# Fitting an antibody to a YlxR domain-containing protein

How can a binder cover nonpolar side chains that lie among charges and exposed backbone? Burying carbon is favorable, but each polar group taken out of water needs a new partner. This is the problem posed by a site on the YlxR domain-containing protein of Humidesulfovibrio mexicanus.

Target sequence: MTTAELATGPVRMCCICRQRRAKAELLRHVRAATGEGFVPDPRGIMPGRGLYVCDQGECRERFLRYGDRRKKR

Starting antibody Fv: VH: QVQLVQSGAEVKKPGSSVKVSCKASGYTFTTSMYNWVRQAPGQGLEWMGWIIPFIGVPYYNPKFKGRVTITADKSTSTAYMELSSLRSEDTAVYYCARVRFNSHSVYWGQGTTVTVSS VL: DIVMTQSPDSLAVSLGERATINCRSSQSVLYSDGNNALEWYQQKPGQPPKLLIYKASSRASGVPDRFSGSGSGTDFTLTISSLQAEDVAVYYCFHDYSKPYTFGGGTKVEIK

Co-folded model of the target and the binder:
């Protein structure tokens, strides 16, 4: 995506590395309806508090481990 | 500019497989959701599944369980859908549809006609 | 699976007249925050679908004002307030509330 689009779009913070990025570069997650772990919300439409994660591999992996702790039963 | 370009039309025999490609440009490939939707002649739209290359794990409509494989290749910015054990009922136009994260814009490929005949 | 049932299957409307298309879902697609996971698509012959309405009532970018969506929960309506020649198409409702995602069967709109 172009720099111009980043400048005109909404911005959010990655919950792992805490860097601010265009919202369109971040995958939103919400707590699963069961209360166990998180589910991706790529459309940004699911209710509840959203956690945004950037596309850096370390951030993705750290976020998965956070979610997996709640599912390991 | 956002573009999705799909591979060309295919004619296949029953029992074989087809793999349709969907090359994306315009936005970063990994920050979109890619859906596969098919439409048999004179029929409605049918959702087959999706992949989010960011996660790398696809989701399939259970109706196609065991026959559909959806993948993504980050190095070529291309999503793929492979359908195996083809039957005449699989004759359809196959579309990829791209949704940028947190967006209400949906971009469609031009469609790929797959014809399954003896 | 949530079944999306559209009515009518086809509809003939005079130019400039109102067209009304209904969609019923077998289960509610209403989220707790008041948003409906309901979309309307337009498909003209030989073309891929085009998003018209999202969240049941919000027009997508570039969609003319004559298209409007309404309803909530299980009952939804797409209205074309003044049918134009270029509106001849098949219209589909769609939900992404829960997997698998499903489309309605479609409503063909023609000029009377």
């Amino acid at each position: 995506m172009t720099t111009a689009e980043l400048a005109t779009g909404p911005v959010r913070m990655c919950c792992i590395c805490r860097q601010r990025r265009a919202k369109a570069e971040l995958l939103r997650h919400v707590r699963a309806a069961t209360g166990e772990g998180f589910v991706p919300d790529p459309r940004g439409i699911m209710p509840g508090r959203g956690l945004y994660v950037c596309d850096q591999g370390e951030c993705r992996e750290r976020f998965l481990r956070y979610g997996d702790r709640r599912k390991k039963r | 500019q956002v573009q999705l370009v799909q591979s060309g039309a295919e004619v296949k025999k029953p029992g074989s497989s087809v793999k349709v490609s969907c090359k994306a440009s315009g936005y970063t490939f990994t920050t979109s959701m890619y859906n596969w939707v098919r439409q048999a002649p004179g029929q409605g739209l049918e959702w087959m599944g999706w992949i989010i290359p960011f996660i790398g794990v696809p989701y399939y409509n259970p109706k196609f369980k065991g026959r559909v494989t959806i993948t993504a290749d980050k190095s070529t910015s291309t999503a793929y859908m492979e359908l195996s054990s083809l039957r005449s009922e699989d004759t359809a136009v196959y579309y990829c549809a791209r949704v940028r994260f947190n967006s209400h814009s949906v971009y469609w490929g031009q469609g790929t006609t797959v014809t399954v005949s003896s | 699976d949530i079944v999306m049932t559209q009515s009518p299957d086809s509809l003939a409307v005079s130019l400039g007249e109102r067209a009304t298309i209904n969609c019923r879902s077998s289960q509610s697609v209403l989220y707790s925050d008041g948003n409906n996971a309901l979309e309307w698509y337009q498909q003209k012959p030989g073309q891929p679908p085009k998003l018209l309405i999202y969240k049941a009532s919000s027009r997508a970018s570039g969609v003319p004002d004559r298209f409007s969506g309404s309803g909530s929960g299980t009952d939804f309506t797409l209205t074309i307030s003044s049918l134009q020649a270029e509106d001849v198409a098949v219209y589909y409702c769609f939900h992404d509330y829960s997997k698998p995602y499903t489309f309605g069967g479609g409503t063909k709109v023609e000029i009377k």

Nothing here has been measured; every structure and outcome is a computed prediction. The prefixes H: and L: mark the binder's heavy and light chains, and unprefixed residues belong to the target. Numbering runs sequentially along each chain. The starting design is our first lead.

## Mutant 1

Would you class H:Tyr27 to Lys with H:Phe101 to Leu as affinity-enhancing, affinity-reducing or neutral? The prediction is affinity-reducing.

In CDR-H3, H:Phe101 rests against Ala24, Leu26, Leu27 and Pro42, whereas the smaller leucine reaches only Leu27 and Pro42. In CDR-H1, lysine gives up the tyrosine's contact with Met1, and elsewhere H:Phe54 leaves Val53. Poorer nonpolar coverage is a plausible cause, though either substitution could be responsible.

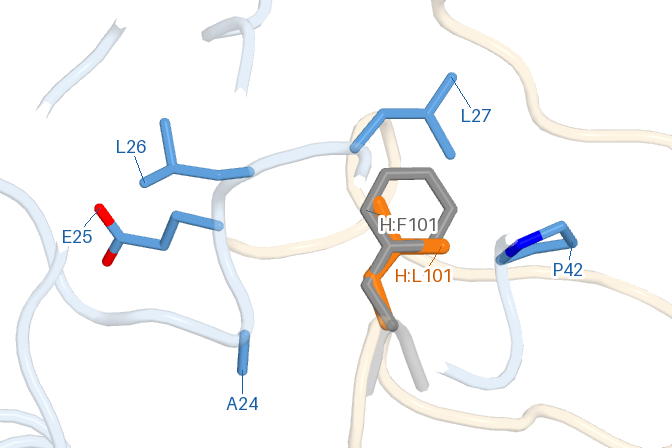
H:Phe101 to Leu beside Ala24, Leu26, Leu27 and Pro42, with the old side chain gray, the new one orange and target residues blue. These views use one predicted model apiece and draw its polar contacts as dashes; the text goes by what most predictions agree on, which may be fewer bonds.

## Mutant 2

How do H:Thr31 to Asn and L:Tyr31 to Asp alter recognition of the target? Predicted recognition worsens sharply.

In the current lead, H:Thr31 touches Glu25, while L:Tyr31 in CDR-L1 lies across Ile45, Met46 and Pro47. A short, charged aspartate seems a poor cover for that nonpolar loop. The mutant cannot be placed reliably on the target, so this inference rests on the old contacts.

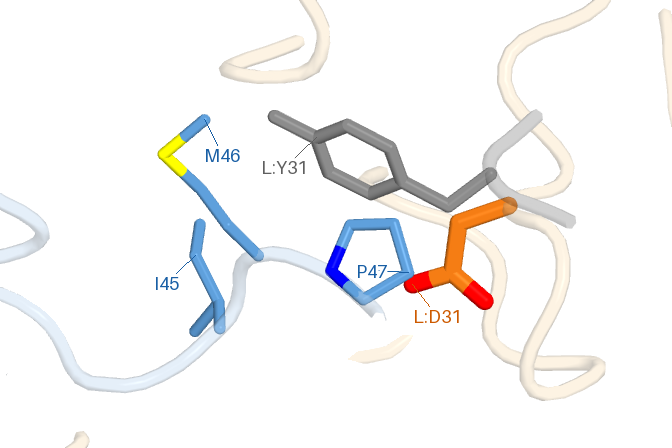
L:Tyr31 to Asp beside Ile45, Met46 and Pro47.

## Mutant 3

Were the binder to carry H:Val99 to Phe, H:Phe101 to Met and L:Tyr31 to Val, how would it fare? It is predicted to do far worse than the current lead.

Rings vanish from both the Leu27 patch and the Ile45 loop, while a new one appears where H:Val99 only grazes Arg43. Lost coverage and crowding in CDR-H3 are both possible, but no dependable complex emerges to distinguish them.

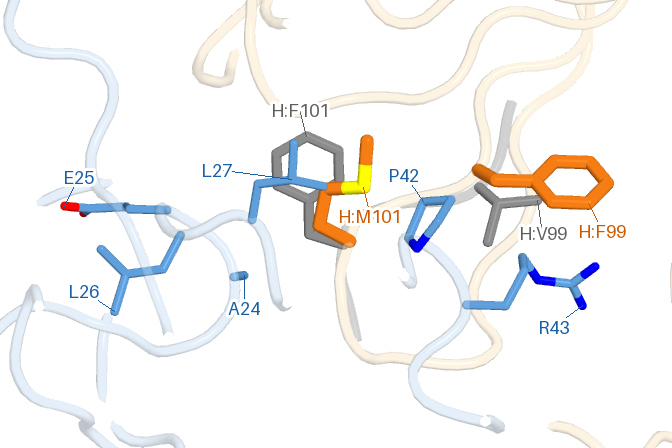
H:Phe101 to Met and H:Val99 to Phe near Leu26, Leu27, Pro42 and Arg43.

## Mutant 4

Suppose H:Met33 to Glu and L:Tyr31 to Asp were introduced: what would happen to binding? It is expected to weaken greatly.

H:Met33 in CDR-H1 normally meets Pro42, and L:Tyr31 covers the Ile45 loop. Both substitutions would bring carboxylates to surfaces that offer little to replace their water. That may explain the outcome, although the mutant's bound arrangement is uncertain.

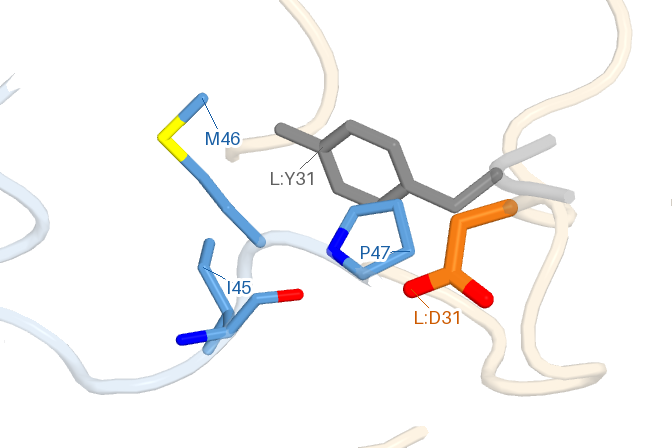
L:Tyr31 to Asp facing Ile45, Met46 and Pro47.

## Mutant 5

Do H:Tyr27 to Gly, H:Arg100 to Ser and H:Ser103 to Asn enhance affinity, reduce it or leave it alone? They strongly reduce predicted affinity.

In the current lead, H:Tyr27 and H:Arg100 both touch Met1, the arginine also meets Ala24, and H:Ser103 skims Arg43. Removing large side chains could cost contact or loosen the binder's loops. With no trustworthy placement for the mutant, the cause stays open.

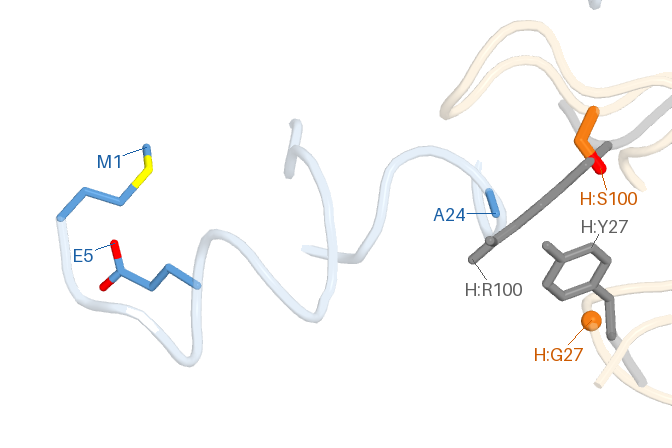
H:Arg100 to Ser and H:Tyr27 to Gly near Met1, Glu5 and Ala24.

## Mutant 6

What do H:Thr30 to Ser, H:Asn102 to Leu and L:Tyr31 to Arg do to recognition? It is predicted to become much worse.

H:Asn102 in CDR-H3 hydrogen-bonds to the backbone of Lys23 and Leu26, which a leucine side chain cannot do. Arginine brings charge to the nonpolar Ile45 loop, while serine could in principle keep H:Thr30's hydrogen bond to Asp55. The modelled complex is too uncertain to confirm any of this.

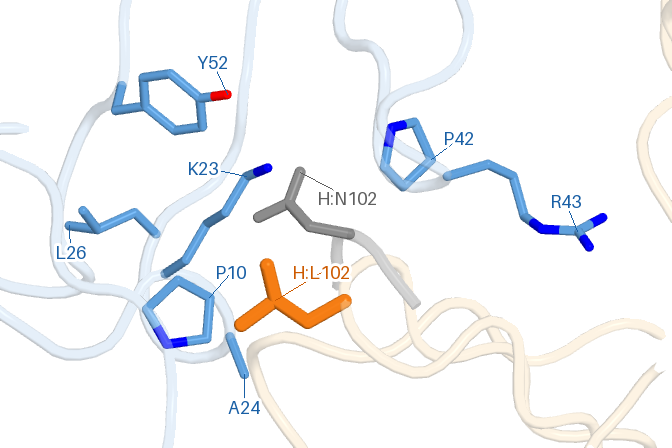
H:Asn102 to Leu, laid onto the earlier design's pose, near Lys23, Leu26 and Pro42.

## Mutant 7

How would a binder with H:Val99 to Trp, H:Phe101 to Lys and H:Asn102 to Trp compare with the current lead? It would be far worse, by prediction.

CDR-H3 takes on bulky indoles, loses the amide that binds the target's backbone, and carries a charge where a ring covered Leu27 and Pro42. Any of these could spoil the fit, and no convincing bound arrangement appears.

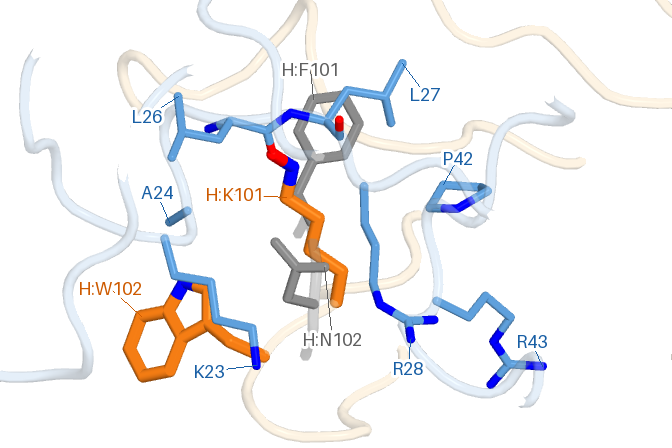
H:Asn102 to Trp and H:Phe101 to Lys near Lys23, Leu26, Leu27 and Pro42.

## Mutant 8

Suppose we introduce L:Asp33 to Asn and L:Asp96 to Leu: what becomes of binding? It is predicted to improve, and this mutant becomes the current lead.

L:Asn33 keeps the aspartate's contact with Pro47 and adds a hydrogen bond to the Ile45 backbone, as does nearby L:Asn35. Unlike a carboxylate, an amide can donate such a bond. In CDR-L3, L:Leu96 trades a salt bridge with Arg43 for close contact with Arg43 and Ile45. Neutral side chains seem to suit this loop, though neither substitution can take sole credit.

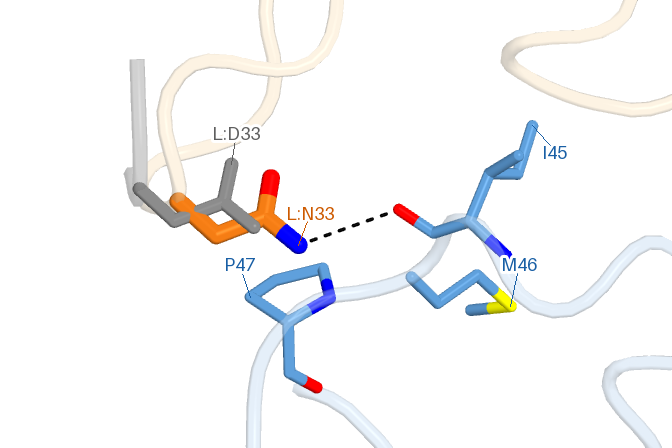
L:Asp33 to Asn beside Ile45, Met46 and Pro47.

## Mutant 9

Is H:Ile52 to Tyr with H:Ser103 to Val affinity-enhancing, affinity-reducing or neutral? It is computed to be affinity-reducing.

H:Ile52 in CDR-H2 sits against Leu27 and Pro42. Tyrosine instead reaches Pro40 and His29, hydrogen-bonding to the latter, while valine loses the serine's faint touch on Arg43. Neighbors adjust too: H:Phe101 gains Arg28, but H:Met33 leaves Arg43. The new hydrogen bond may not repay the disturbed packing.

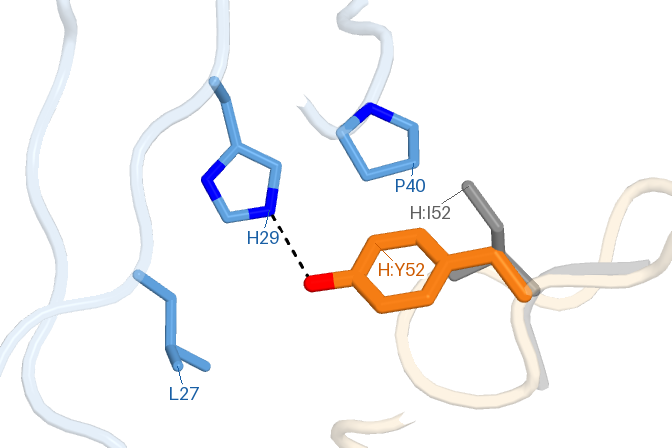
H:Ile52 to Tyr near Leu27, His29 and Pro40, with the old binder laid onto the new pose.

## Mutant 10

How does recognition respond to H:Thr31 to Phe and L:Asn35 to Tyr? Predicted recognition improves, and both substitutions join the current lead.

H:Phe31 spans Glu25 and Asp55, where threonine met only Glu25. L:Tyr35 leans on Ile45 instead of bonding to its backbone. Elsewhere, H:Thr30 loses its hydrogen bond to Asp55, H:Tyr27 gains one to the Ala24 backbone, and H:Ile52 reaches Pro40. Broader coverage may be the benefit, since even acidic residues offer carbon for a ring to rest on.

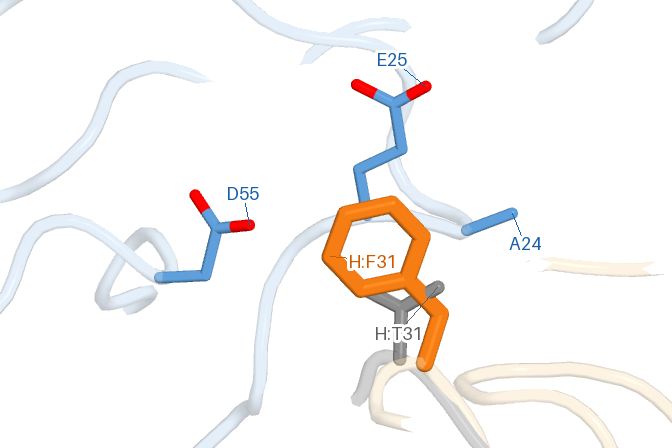
H:Thr31 to Phe beside Ala24, Glu25 and Asp55.

## Mutant 11

Were the binder given H:Phe31 to Trp, H:Ser103 to Asp and L:Tyr31 to Arg, where would it stand? It is predicted to fall far behind the current lead.

Tryptophan keeps Glu25 and hydrogen-bonds to Asp55, and aspartate, like serine, only brushes Arg43. L:Arg31 retains Ile45 and Pro47 but loses Met46, while H:Ile55 leaves Leu27. These modest changes hardly explain so large a drop, though charge against the nonpolar loop is again a suspect.

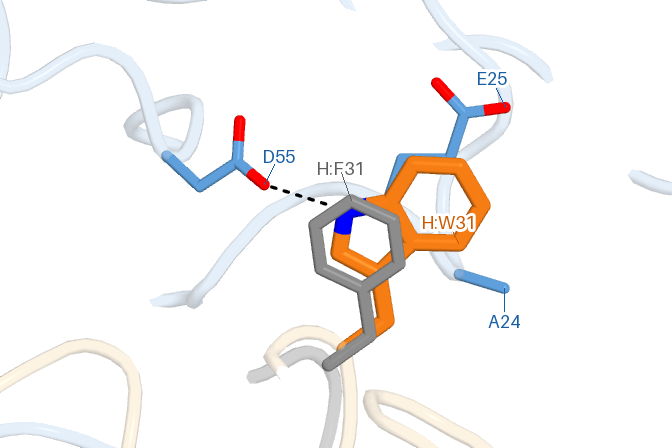
H:Phe31 to Trp beside Ala24, Glu25 and Asp55.

## Mutant 12

If H:Tyr27 to His and L:Tyr35 to Ser were introduced, what would binding do? It is expected to weaken.

Histidine loses the hydrogen bond to the Ala24 backbone, and serine loses Ile45. Neither finds a lasting partner, perhaps because both are shorter than tyrosine. H:Ile55 also slips off Leu27 and Pro40.

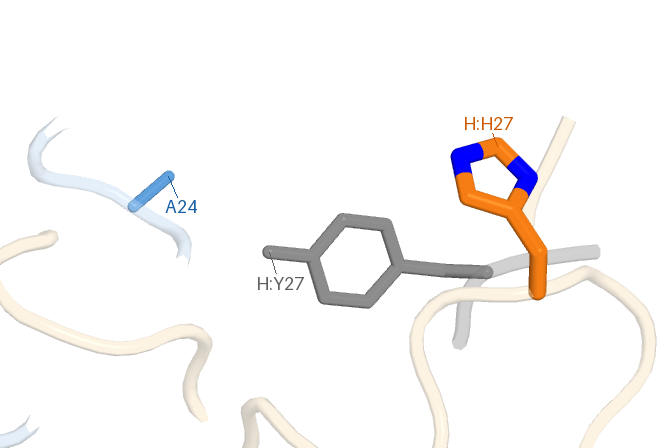
H:Tyr27 to His near Ala24.

## Mutant 13

How would you classify the effect on affinity of H:Phe54 to Met, L:Lys55 to Arg and L:Ser98 to Pro? It is predicted to be enhancing, and all three enter the current lead.

The contacts do not explain this. In CDR-H2, phenylalanine touched Leu27, Cys54, Asp55 and Arg60, while methionine keeps only Asp55. L:Glu39 also loses its salt bridge to Arg43. Neither substituted light-chain position holds the target before or after. Proline might steady CDR-L3, but that is conjecture.

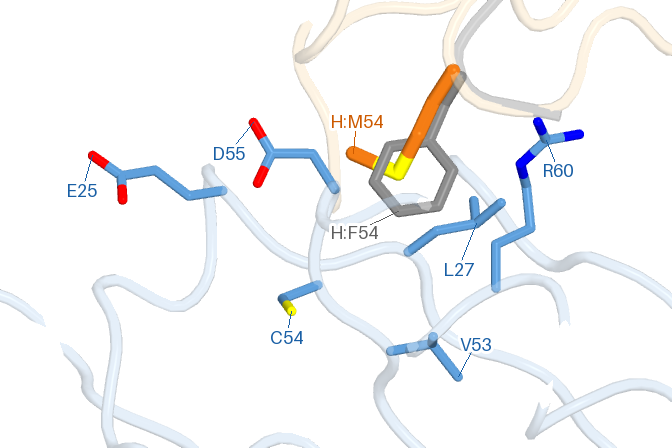
H:Phe54 to Met near Leu27, Cys54, Asp55 and Arg60.

## Mutant 14

How do H:Arg100 to Ser and H:Phe101 to Tyr change recognition? Modelled recognition deteriorates greatly.

Tyrosine keeps Pro42 but exchanges Ala24, Leu26 and Leu27 for Lys23, and serine loses the arginine's marginal contact with Pro42. The binder shifts, with H:Ile52 leaving Leu27 and H:Asn102 losing its bond to the Lys23 backbone. The nonpolar patch may not accommodate a hydroxyl, although H:Ser100 also appeared in the much poorer mutant 5.

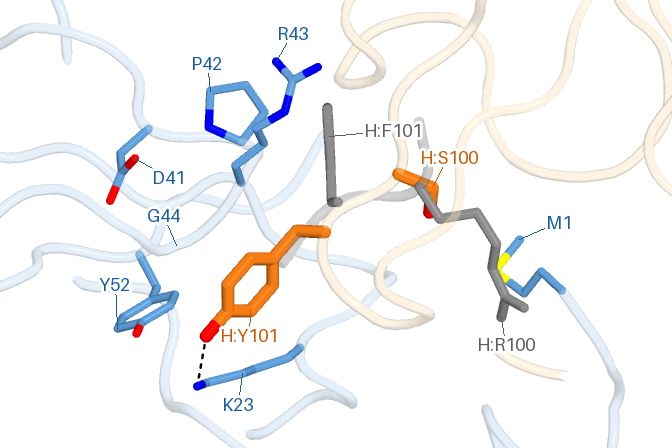
H:Phe101 to Tyr and H:Arg100 to Ser near Lys23, Pro42 and Arg43.

## Mutant 15

With H:Phe31 to Lys and H:Asn102 to Gly, how would the binder fare? It is predicted to do worse than the current lead.

Lysine forms a salt bridge with Glu25 but gives up Asp55, and L:Glu39 regains its bridge to Arg43. Glycine preserves the backbone-to-backbone bond with Pro42 while losing the bonds to Lys23 and Leu26. The added charge pairs apparently cannot make up for the missing amide and ring.

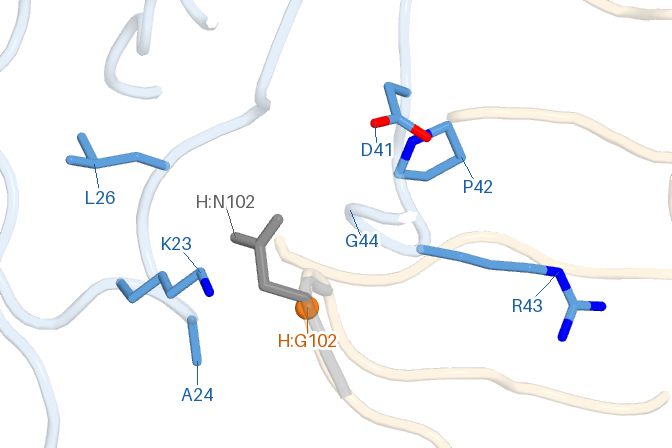
H:Asn102 to Gly near Lys23, Leu26 and Pro42.

## Mutant 16

Suppose the binder took H:Ile55 to Ala and H:Arg100 to Leu: what would happen to binding? Little change is predicted, so the current lead stays.

In CDR-H2, isoleucine contacts Leu27, Pro40 and Arg60, whereas alanine scarcely reaches Leu27 and Arg60. H:Leu100 finds Leu6, where arginine merely grazed Pro42. H:Tyr27 swaps its Ala24 bond for contact with Thr3, and L:Leu96 leaves Ile45. Gains and losses may cancel, or each may matter little.

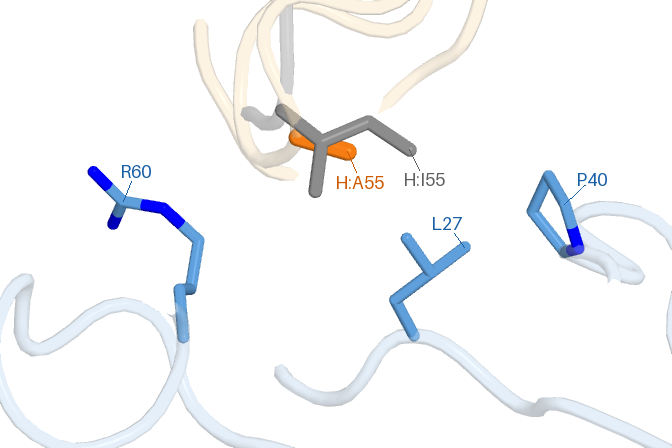
H:Ile55 to Ala near Leu27, Pro40 and Arg60.

## What the predictions favor

The best design is mutant 13, which also carries the substitutions of mutants 8 and 10. Its interface is modelled with confidence, and it is predicted to be far better than the start.

Final sequence: VH: QVQLVQSGAEVKKPGSSVKVSCKASGYTFTFSMYNWVRQAPGQGLEWMGWIIPMIGVPYYNPKFKGRVTITADKSTSTAYMELSSLRSEDTAVYYCARVRFNSHSVYWGQGTTVTVSS VL: DIVMTQSPDSLAVSLGERATINCRSSQSVLYSNGYNALEWYQQKPGQPPKLLIYRASSRASGVPDRFSGSGSGTDFTLTISSLQAEDVAVYYCFHLYPKPYTFGGGTKVEIK

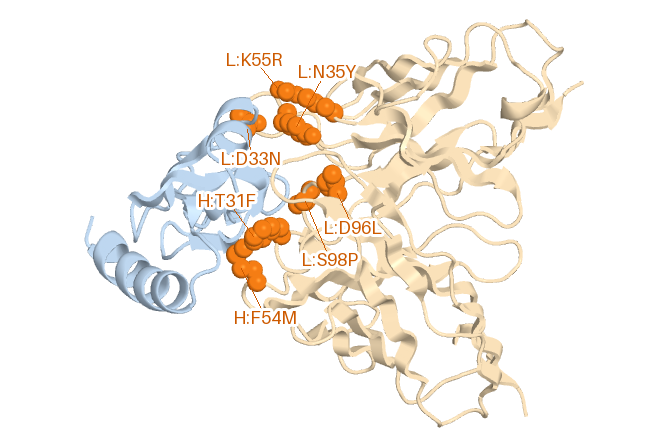
The whole final complex, with the target pale blue, the binder pale orange and side chains that differ from the start as orange spheres.

Every mutant combines substitutions, so preferences at single positions are inferences. At the core, the predictions favor a nonpolar ring at H:Phe101 against Ala24, Leu26, Leu27 and Pro42, a small amide at H:Asn102 for the backbone of Lys23 and Leu26, and an aromatic face at L:Tyr31 over Ile45, Met46 and Pro47.

Around these, they favor nonpolar H:Met33 and H:Ile52 on Pro42, a ring at H:Phe31 across Glu25 and Asp55, and tyrosine at H:Tyr27. Along the loop from Arg43 to Pro47, they favor the neutral set of L:Asn33, L:Tyr35 and L:Leu96. H:Met54 shows that its position needs no ring.

The predictions discourage charge against the nonpolar patches, replacing H:Phe101 even with tyrosine, and giving up the backbone bonds of H:Asn102. Salt bridges appear dispensable here, while close packing and partners for the target's backbone seem to carry the interface.